Tuning a nanobody against 2-C-methyl-D-erythritol 2,4-cyclodiphosphate synthase

The target was bacterial 2-C-methyl-D-erythritol 2,4-cyclodiphosphate synthase.

Target sequence: MVRTGIGWDVHPLVEGAELHLGCLHFPDAEKGLKGHSDADVVCHAICDALLGAAALGDIGDYFPDTDPEFEGCPGSKLLERVRDMVAEKGYRIVNVDCTVMSDAVRLGPKKKDMARTVASHLGLRPDEVCVKATTWEGHGAVGRGEVIACEAIATVRR

Starting nanobody, numbered sequentially along the chain: QVQLVESGGGLVQAGDSLRLACAASGITSLIYTIGWFRQAPGKEREYIARIAILTDKTYYADSVKGRYTISRDNAKNTAYLQMNSLKPEDTANYYCAAALTPRRSEGSPDYTYWGQGTQVTVSS

Structure prediction before any mutation:
């Protein structure tokens, strides 16, 4: 039995916040993402995709943004928790694909590093995670550098 | 689904230290918080400390702050309560408990699994 799930996430890009994307830290970035945990929009979208594929609900069911205890929590810990939840439901992860949407951060050189790092935390081979990047061509909140967004799909089986 | 087993209790003198352990087994991937509670004879059960598993943030009741330290060893699925400068008033049965659902707000965790307890007796 094969199942798929989708995940979407968006976070404001603001001054004074740290930038984490796909479990990588961008220490030289002038702006970072505001949100719960470390606000890693890539990890959050992937978690939602995995939870959806296993019919477990959404990321807010398990990591509510109203609980300050998750502040600063690395996205990698969320990925590892969701990986274990999916496994305990009797599924294994087949693959993950995602697109990071940003006009503010140059992601091309980092896409493979993100994919390898995410794969490591999910217990996957590097070729089982794909990270893609695109701009919104200067349009919309993404294009104006106000937010970074991510869309993910995950496949699980048993 | 989750079992919690406390250990490390005993009889000590005032001023002594003890370290309690709470070993978790079963389906542990959903544990969000491990808390420590105590109950003295004739009293209501008292929250004393907790640790958030994903972040290792720790919280303490005023009655024990500065004297108790909660920690954990992820590899052993075990939480610890280091109790220093023990007083006769600390005499109680000590319980660990686990919450397997996240909080929806800043309220108390929903502790649904409990250990059987370990007795700590502090003589003067």
């Amino acid at each position: 039995m094969v199942r798929t799930g989708i995940g979407w996430d968006v976070h404001p890009l603001v001054e004074g916040a740290e930038l984490h994307l796909g479990c990588l830290h961008f220490p030289d970035a002038e702006k970072g993402l505001k949100g719960h945990s470390d606000a890693d929009v890539v990890c959050h979208a992937i978690c939602d995709a995995l939870l959806g594929a296993a019919a477990l609900g959404d990321i807010g069911d398990y990591f509510p943004d109203t609980d300050p205890e998750f502040e600063g929590c690395p996205g990698s810990k969320l990925l590892e928790r969701v990986r274990d939840m999916v496994a305990e439901k009797g599924y294994r992860i087949v693959n993950v694909d995602c697109t990071v949407m940003s006009d503010a951060v140059r992601l091309g050189p980092k896409k493979k590093d993100m994919a390898r790092t995410v794969a490591s935390h999910l217990g996957l081979r590097p070729d089982e995670v794909c990270v893609k990047a695109t701009t919104w061509e200067g349009h919309g909140a993404v294009g104006r550098g106000e937010v970074i967004a991510c869309e993910a799909i995950a496949t699980v089986r048993r | 689904q989750v079992q919690l087993v406390e250990s490390g209790g005993g009889l000590v003198q005032a001023g002594d230290s003890l370290r309690l352990a709470c070993a978790a087994s079963g389906i542990t991937s959903l544990i969000y918080t491990i808390g420590w509670f105590r109950q003295a004879p004739g009293k209501e059960r008292e929250y004393i400390a907790r640790i958030a598993i994903l972040t290792d943030k720790t919280y303490y009741a005023d009655s024990v702050k500065g004297r108790y330290t909660i920690s954990r060893d992820n590899a052993k699925n075990t939480a610890y309560l280091q109790m220093n400068s023990l007083k006769p008033e600390d005499t109680a049965n000590y319980y660990c408990a686990a919450a397997l659902t996240p909080r929806r707000s800043e309220g108390s965790p929903d502790y649904t699994y409990w250990g059987q307890g370990t007795q700590v007796t502090v003589s003067s």

All structures and outcomes here were computed rather than measured, so real binding may differ.

The first mutant made Y32E and L54A in the starting design, which served as the initial reference. Y32 in CDR1 had rested against target Y62 and F70 and hydrogen-bonded to the Y62 backbone, while L54 in CDR2 had touched target F63, F70, K77 and R81. The pair was predicted to weaken binding severely, and no reliable complex emerged. Putting a charge beside aromatic rings while shrinking a hydrophobic side chain probably spoiled the packing.

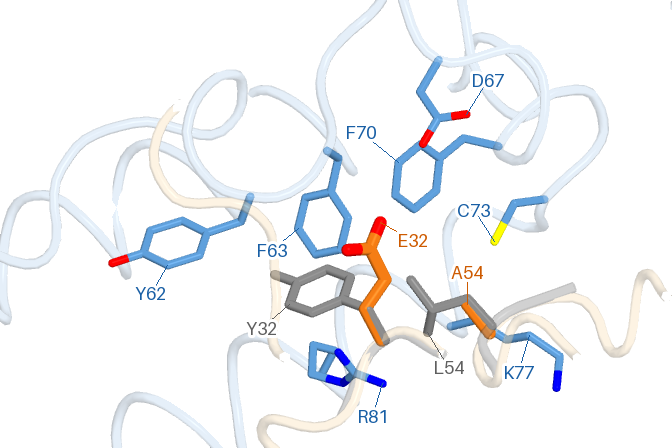
Y32E and L54A overlaid on the reference pose, with old side chains gray, new ones orange, and target residues including Y62, F63 and F70 blue. Throughout, dashed lines are the polar contacts of just the one model drawn; some don't hold up in repeat predictions, and the text doesn't count them.

Next came I27L and T33N in CDR1 with P102S in CDR3. I27 had leaned on target E88, T33 had grazed target E69, and P102 had sat against target Y62 and P64. This was predicted to be strongly deleterious, leaving the binding mode uncertain. Losing proline's rigid, nonpolar ring is one plausible cause.

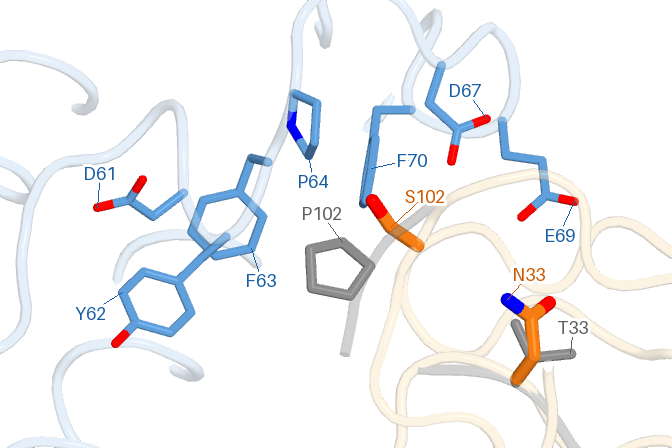
P102S and T33N on the reference pose, near target Y62, P64 and E69.

Another mutant combined Y32F, I34L and E106D. Y32 had bonded to the target Y62 backbone, I34 had no lasting contact, and E106 in CDR3 had touched target P68. The combination was predicted to diminish binding. F32 packed against target Y62, F63 and F70 but lacked the hydroxyl for the hydrogen bond. D106 lost its contact, and binder S29 lost a bond to target E88. Any of these losses could have contributed.

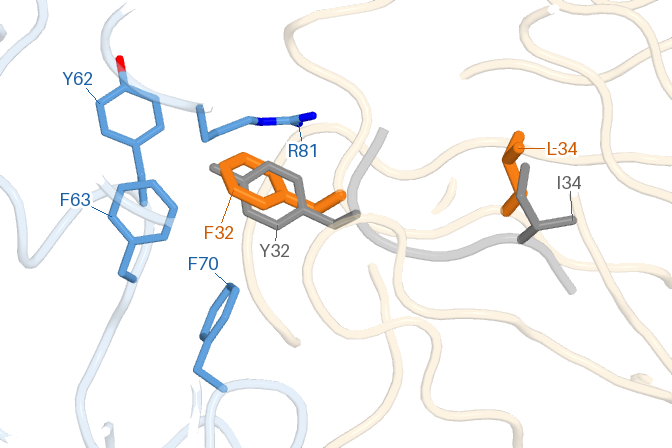
Y32F and I34L with target Y62, F63 and F70.

I31N in CDR1 was tried with R103K and R104T in CDR3. The I31 backbone had bonded to target R81, R103 had formed salt bridges with target D67 and E69, and R104 had contacted target G60, P64 and T66. Binding was predicted to weaken sharply. With no dependable structure, blaming the loss of the arginines' reach and hydrogen bonding remains a guess.

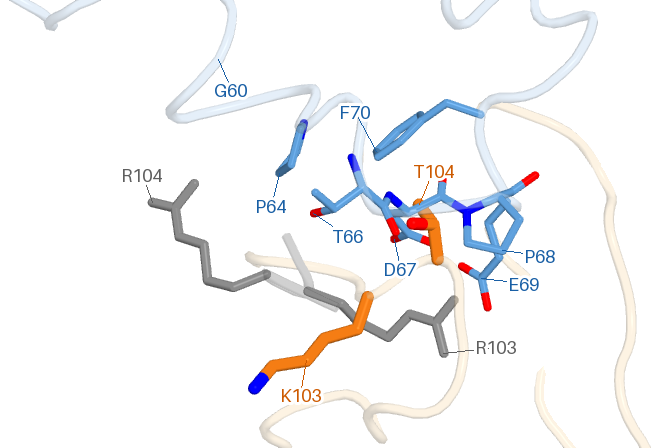
R103K and R104T on the reference pose, near target P64, D67 and E69.

R50Y and Y59N changed two CDR2 neighbors of target E69, which had formed a salt bridge with R50 and lain against Y59. The changes were predicted to be neutral. Y50 hydrogen-bonded to the glutamate and packed against it, perhaps offsetting both the lost charge pair and the lack of contact from N59. The reference stayed as it was.

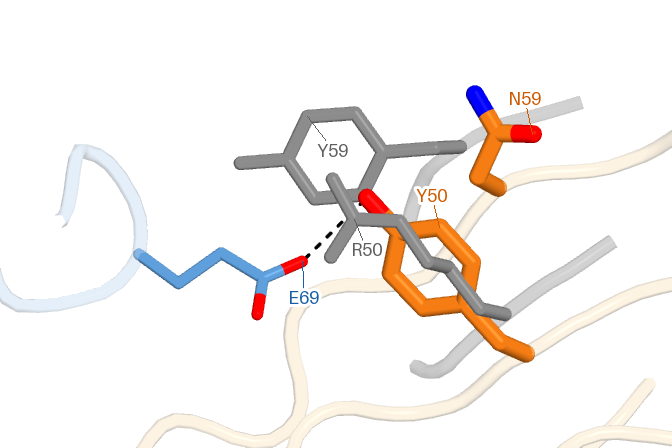
R50Y and Y59N around target E69.

A52F and L54F in CDR2 came with A99R in CDR3. A52 had only brushed target E69, L54 had met target F63, F70, K77 and R81, and A99 had no stable partner. This mutant was predicted to strengthen binding and became the reference. F52 covered target E69 and F70, while F54 kept the leucine's contacts and added target C73 and L78. R99 formed a salt bridge with target E69 as binder R103 lost its own. The larger rings probably filled the hydrophobic patch better, although their contribution cannot be separated from that of R99.

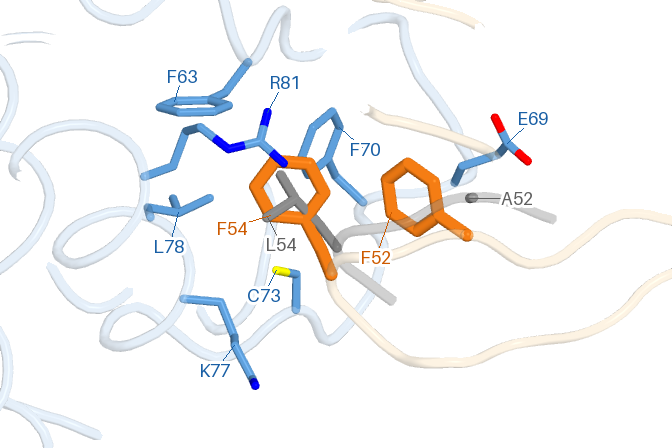
A52F and L54F with target F63, E69, F70, C73 and L78.

The following mutant carried F52G, F54L and S108P. The two rings had spanned the patch around target F70, while S108 in CDR3 had no regular contact. It was predicted to be deleterious. G52 scarcely reached target E69, and L54 kept only target F63, F70 and C73. New hydrogen bonds from binder T33, T55 and K57 apparently could not repay the lost packing.

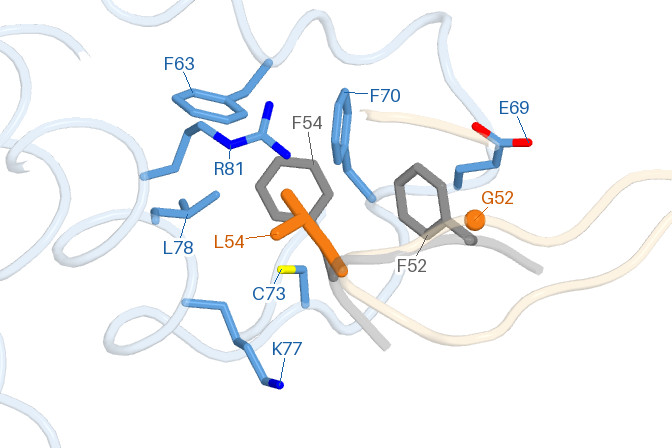
F52G and F54L with target F63, F70, K77 and L78.

L30W and Y32F were then joined by S105N in CDR3. L30 had touched target M85, Y32 had engaged target F70 and the Y62 backbone, and S105 had no consistent partner. These substitutions were predicted to diminish binding greatly, with no trustworthy placement of the nanobody. The missing hydroxyl at 32 or crowding by tryptophan could have been responsible.

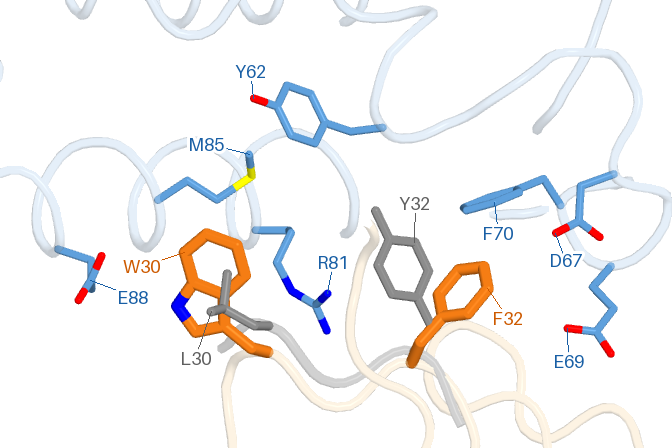
L30W and Y32F with target Y62, F70 and M85.

S29P in CDR1 was paired with F52H. S29 had touched target D84 and bonded through its backbone to target R81, and F52 had covered target E69 and F70. The pair was predicted to be highly deleterious and gave no convincing complex. Proline may have distorted the loop, or the more polar histidine may have suited the patch poorly.

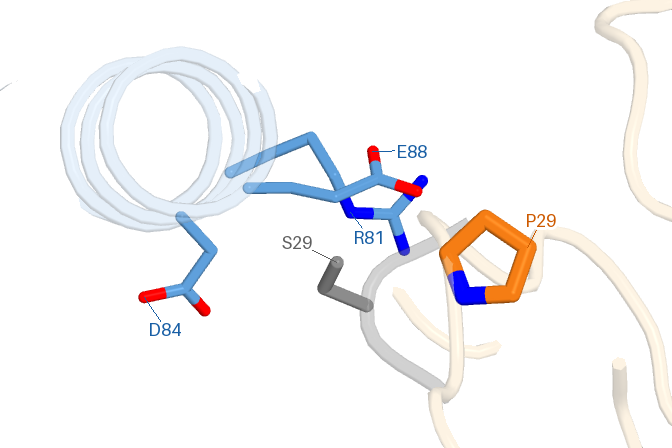
S29P on the reference pose, near target R81, D84 and E88.

Y59F and R103Y came next. In this reference, Y59 only skimmed target E69, and R103 lay against target D67 and made a backbone hydrogen bond to it. The mutant was predicted to boost binding greatly and became the reference. F59 packed against target E69, while Y103 kept the backbone bond and lay across target P68 and E69. Binder L30 and T33 also gained hydrogen bonds, to target R81 and E69 respectively. With binder R50 and R99 already pairing with that glutamate, aromatic surface may have been worth more than another positive charge.

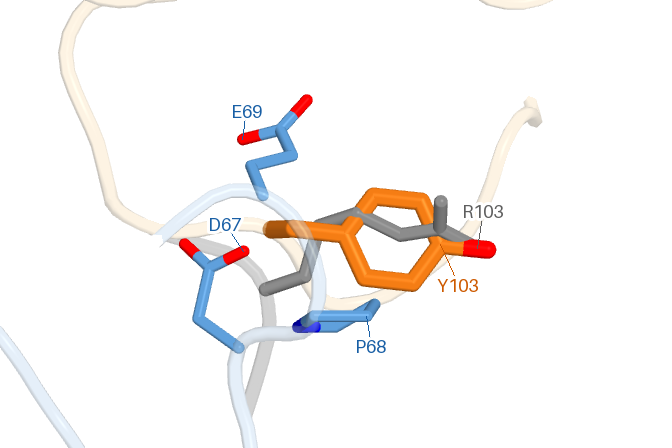
R103Y beside target D67, P68 and E69.

I27N and I31W were combined with P109S in CDR3. I27 had grazed target E88, the I31 backbone had bonded to target R81, and P109 had no lasting contact. This set was predicted to weaken binding. Contacts at the substituted positions were unchanged, but binder Y103 lost its hold on target D67, P68 and E69, while binder K57 gained a bond to the P68 backbone. Removing the proline may have loosened CDR3.

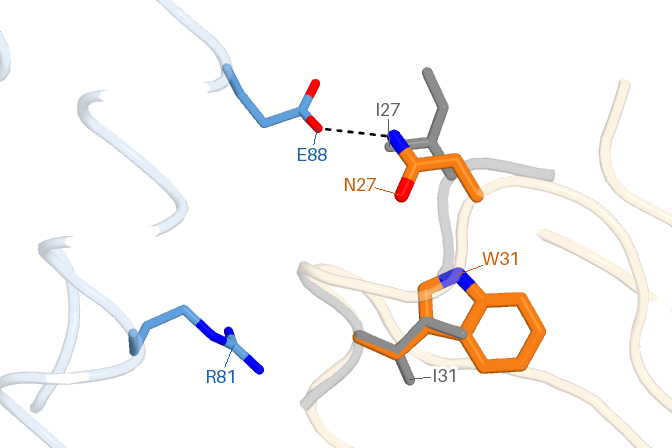
I27N and I31W with target R81 and E88.

I27N was also tried with S108P, replacing one residue that lightly touched target E88 and another with no steady partner. The result was predicted to be neutral, and neither change was kept. N27 did hydrogen-bond to target E88, but a bond at the interface's edge may add little because water competes for it.

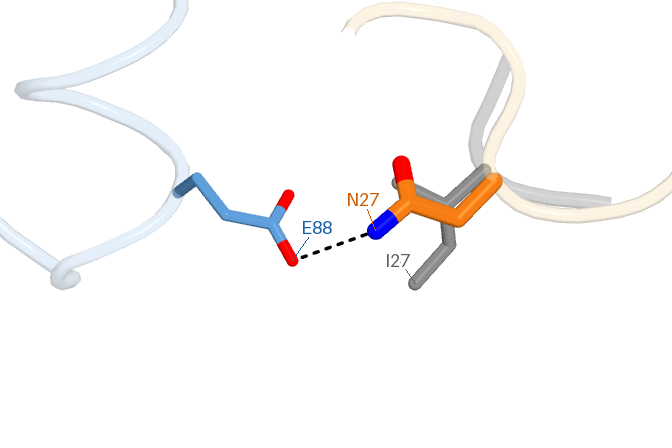
I27N beside target E88.

F52G, F54L and Y103R replaced the two rings around target F70 and the ring over target P68 and E69. Together they were predicted to weaken binding drastically. G52 hardly touched the target, L54 lost target K77, L78 and R81, and R103 retained only its backbone bond to target D67. Reduced aromatic packing was the likely cause, despite new contacts from binder T33, T55 and K57.

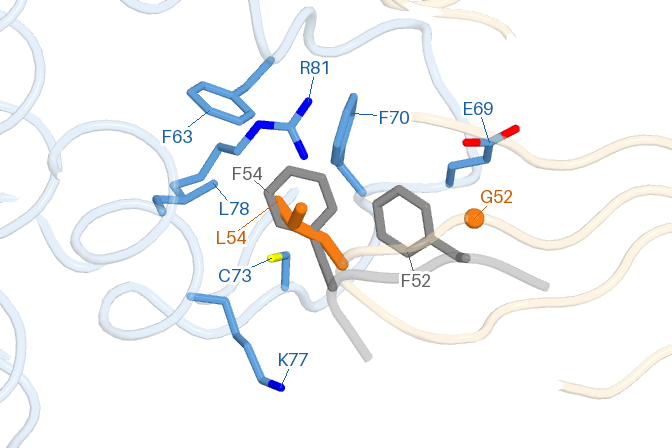
F52G and F54L among target E69, F70, L78 and R81.

Within CDR1, I31W was paired with I34L. I31 had bonded to target R81 through its backbone, and I34 had no persistent contact. The pair was predicted to be strongly deleterious, and no credible pose was found. The contacts do not explain this, though a change at 34 might have disturbed the nanobody's internal packing.

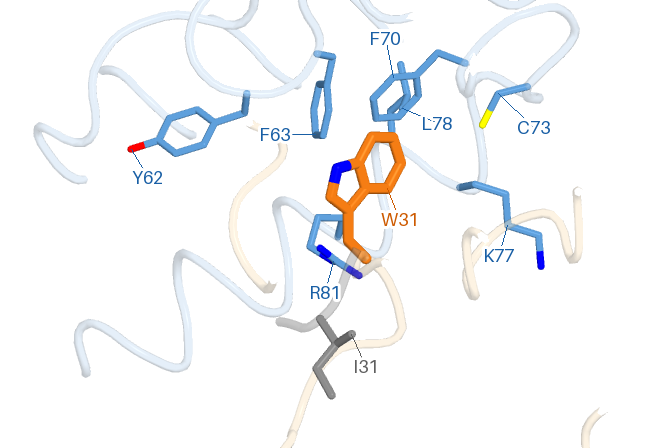
I31W on the reference pose, near target F63, L78 and R81.

F52L and F59L exchanged two rings that had packed against target E69, with F52 also reaching target F70. Binding was predicted to diminish steeply, without a well-defined complex. Since leucine is also hydrophobic, the size or flat face of phenylalanine probably mattered at one or both sites.

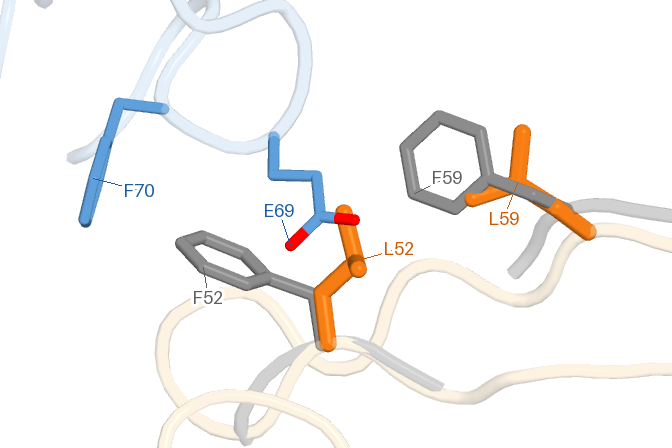
F52L and F59L with target E69 and F70.

Y32D and R50A replaced the tyrosine contacting target Y62 and F70 and an arginine paired with target E69. This was predicted to be severely deleterious, and the nanobody could not be placed reliably. Losing a ring and a salt bridge while adding negative charge near an acidic surface would plausibly account for it.

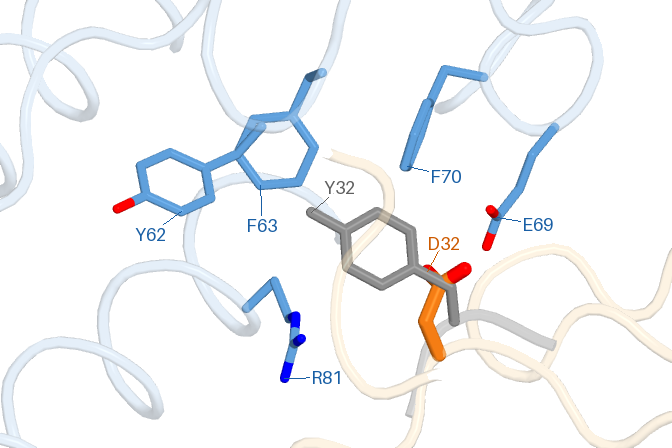
Y32D near target Y62, E69 and F70.

I27N and I31W appeared again, now with I53V in CDR2. I27 had brushed target E88, the I31 backbone had bonded to target R81, and I53 had no stable contact. This mutant was predicted to be beneficial and became the reference. N27 hydrogen-bonded to target E88, W31 kept the backbone bond, and V53 just reached target R81, while binder S29 lost its bond to that arginine. These small shifts do not clearly explain the gain. Given the earlier mutants, the effect of N27 and W31 seemed to depend on the accompanying substitutions.

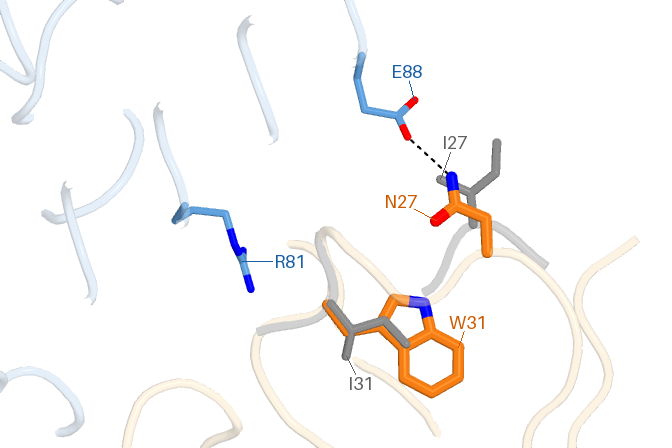
I27N and I31W beside target R81 and E88.

S29D, F52K and F54Y altered a serine lightly touching target R81, D84 and E88, along with both rings around target F70. The mutant was predicted to weaken binding greatly and yielded no dependable pose. Aspartate may have been repelled by the target's acids, while lysine and the added hydroxyl may have brought polar groups into hydrophobic packing.

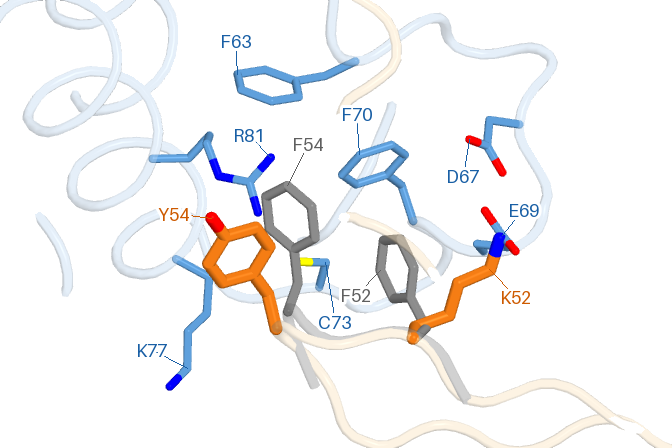
F52K and F54Y on the reference pose, near target F63, E69 and F70.

The best design overall carried I27N, I31W, A52F, I53V, L54F, Y59F, A99R and R103Y. Together these were predicted to strengthen binding greatly over the start, with a confidently modelled interface.

Final sequence: QVQLVESGGGLVQAGDSLRLACAASGNTSLWYTIGWFRQAPGKEREYIARIFVFTDKTFYADSVKGRYTISRDNAKNTAYLQMNSLKPEDTANYYCAARLTPYRSEGSPDYTYWGQGTQVTVSS

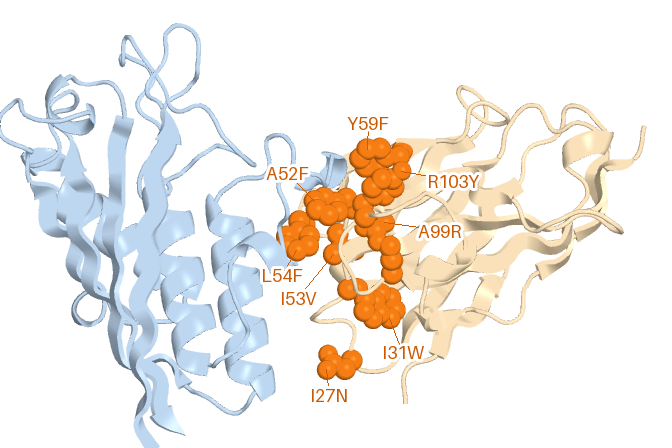
The final complex, with the target pale blue, the binder pale orange and side chains that differ from the start as orange spheres.

For this target, the predictions favor aromatic coverage of the patch around target Y62, F63 and F70. That means phenylalanine at binder 52 and 54, and tyrosine at 32, whose hydroxyl can reach the target backbone. Around target E69, they favor a mix of charge and packing, with salt bridges from binder R50 and R99, a hydrogen bond from T33, and rings at 59 and 103. Tyrosine at 50 was also tolerated in the starting design. Binder P102 supplies packing against target Y62 and P64, and the backbone at binder 30 and 31 holds target R81.

The predictions disfavor mutants that shrink the rings at binder 52 and 54, put charge at 32 or 52, or remove the hydroxyl at 32. Binder I34 and P109 are also safer left alone, despite their lack of steady target contacts. Because every mutant carried several substitutions, these preferences are better supported as combinations than as rules for single residues.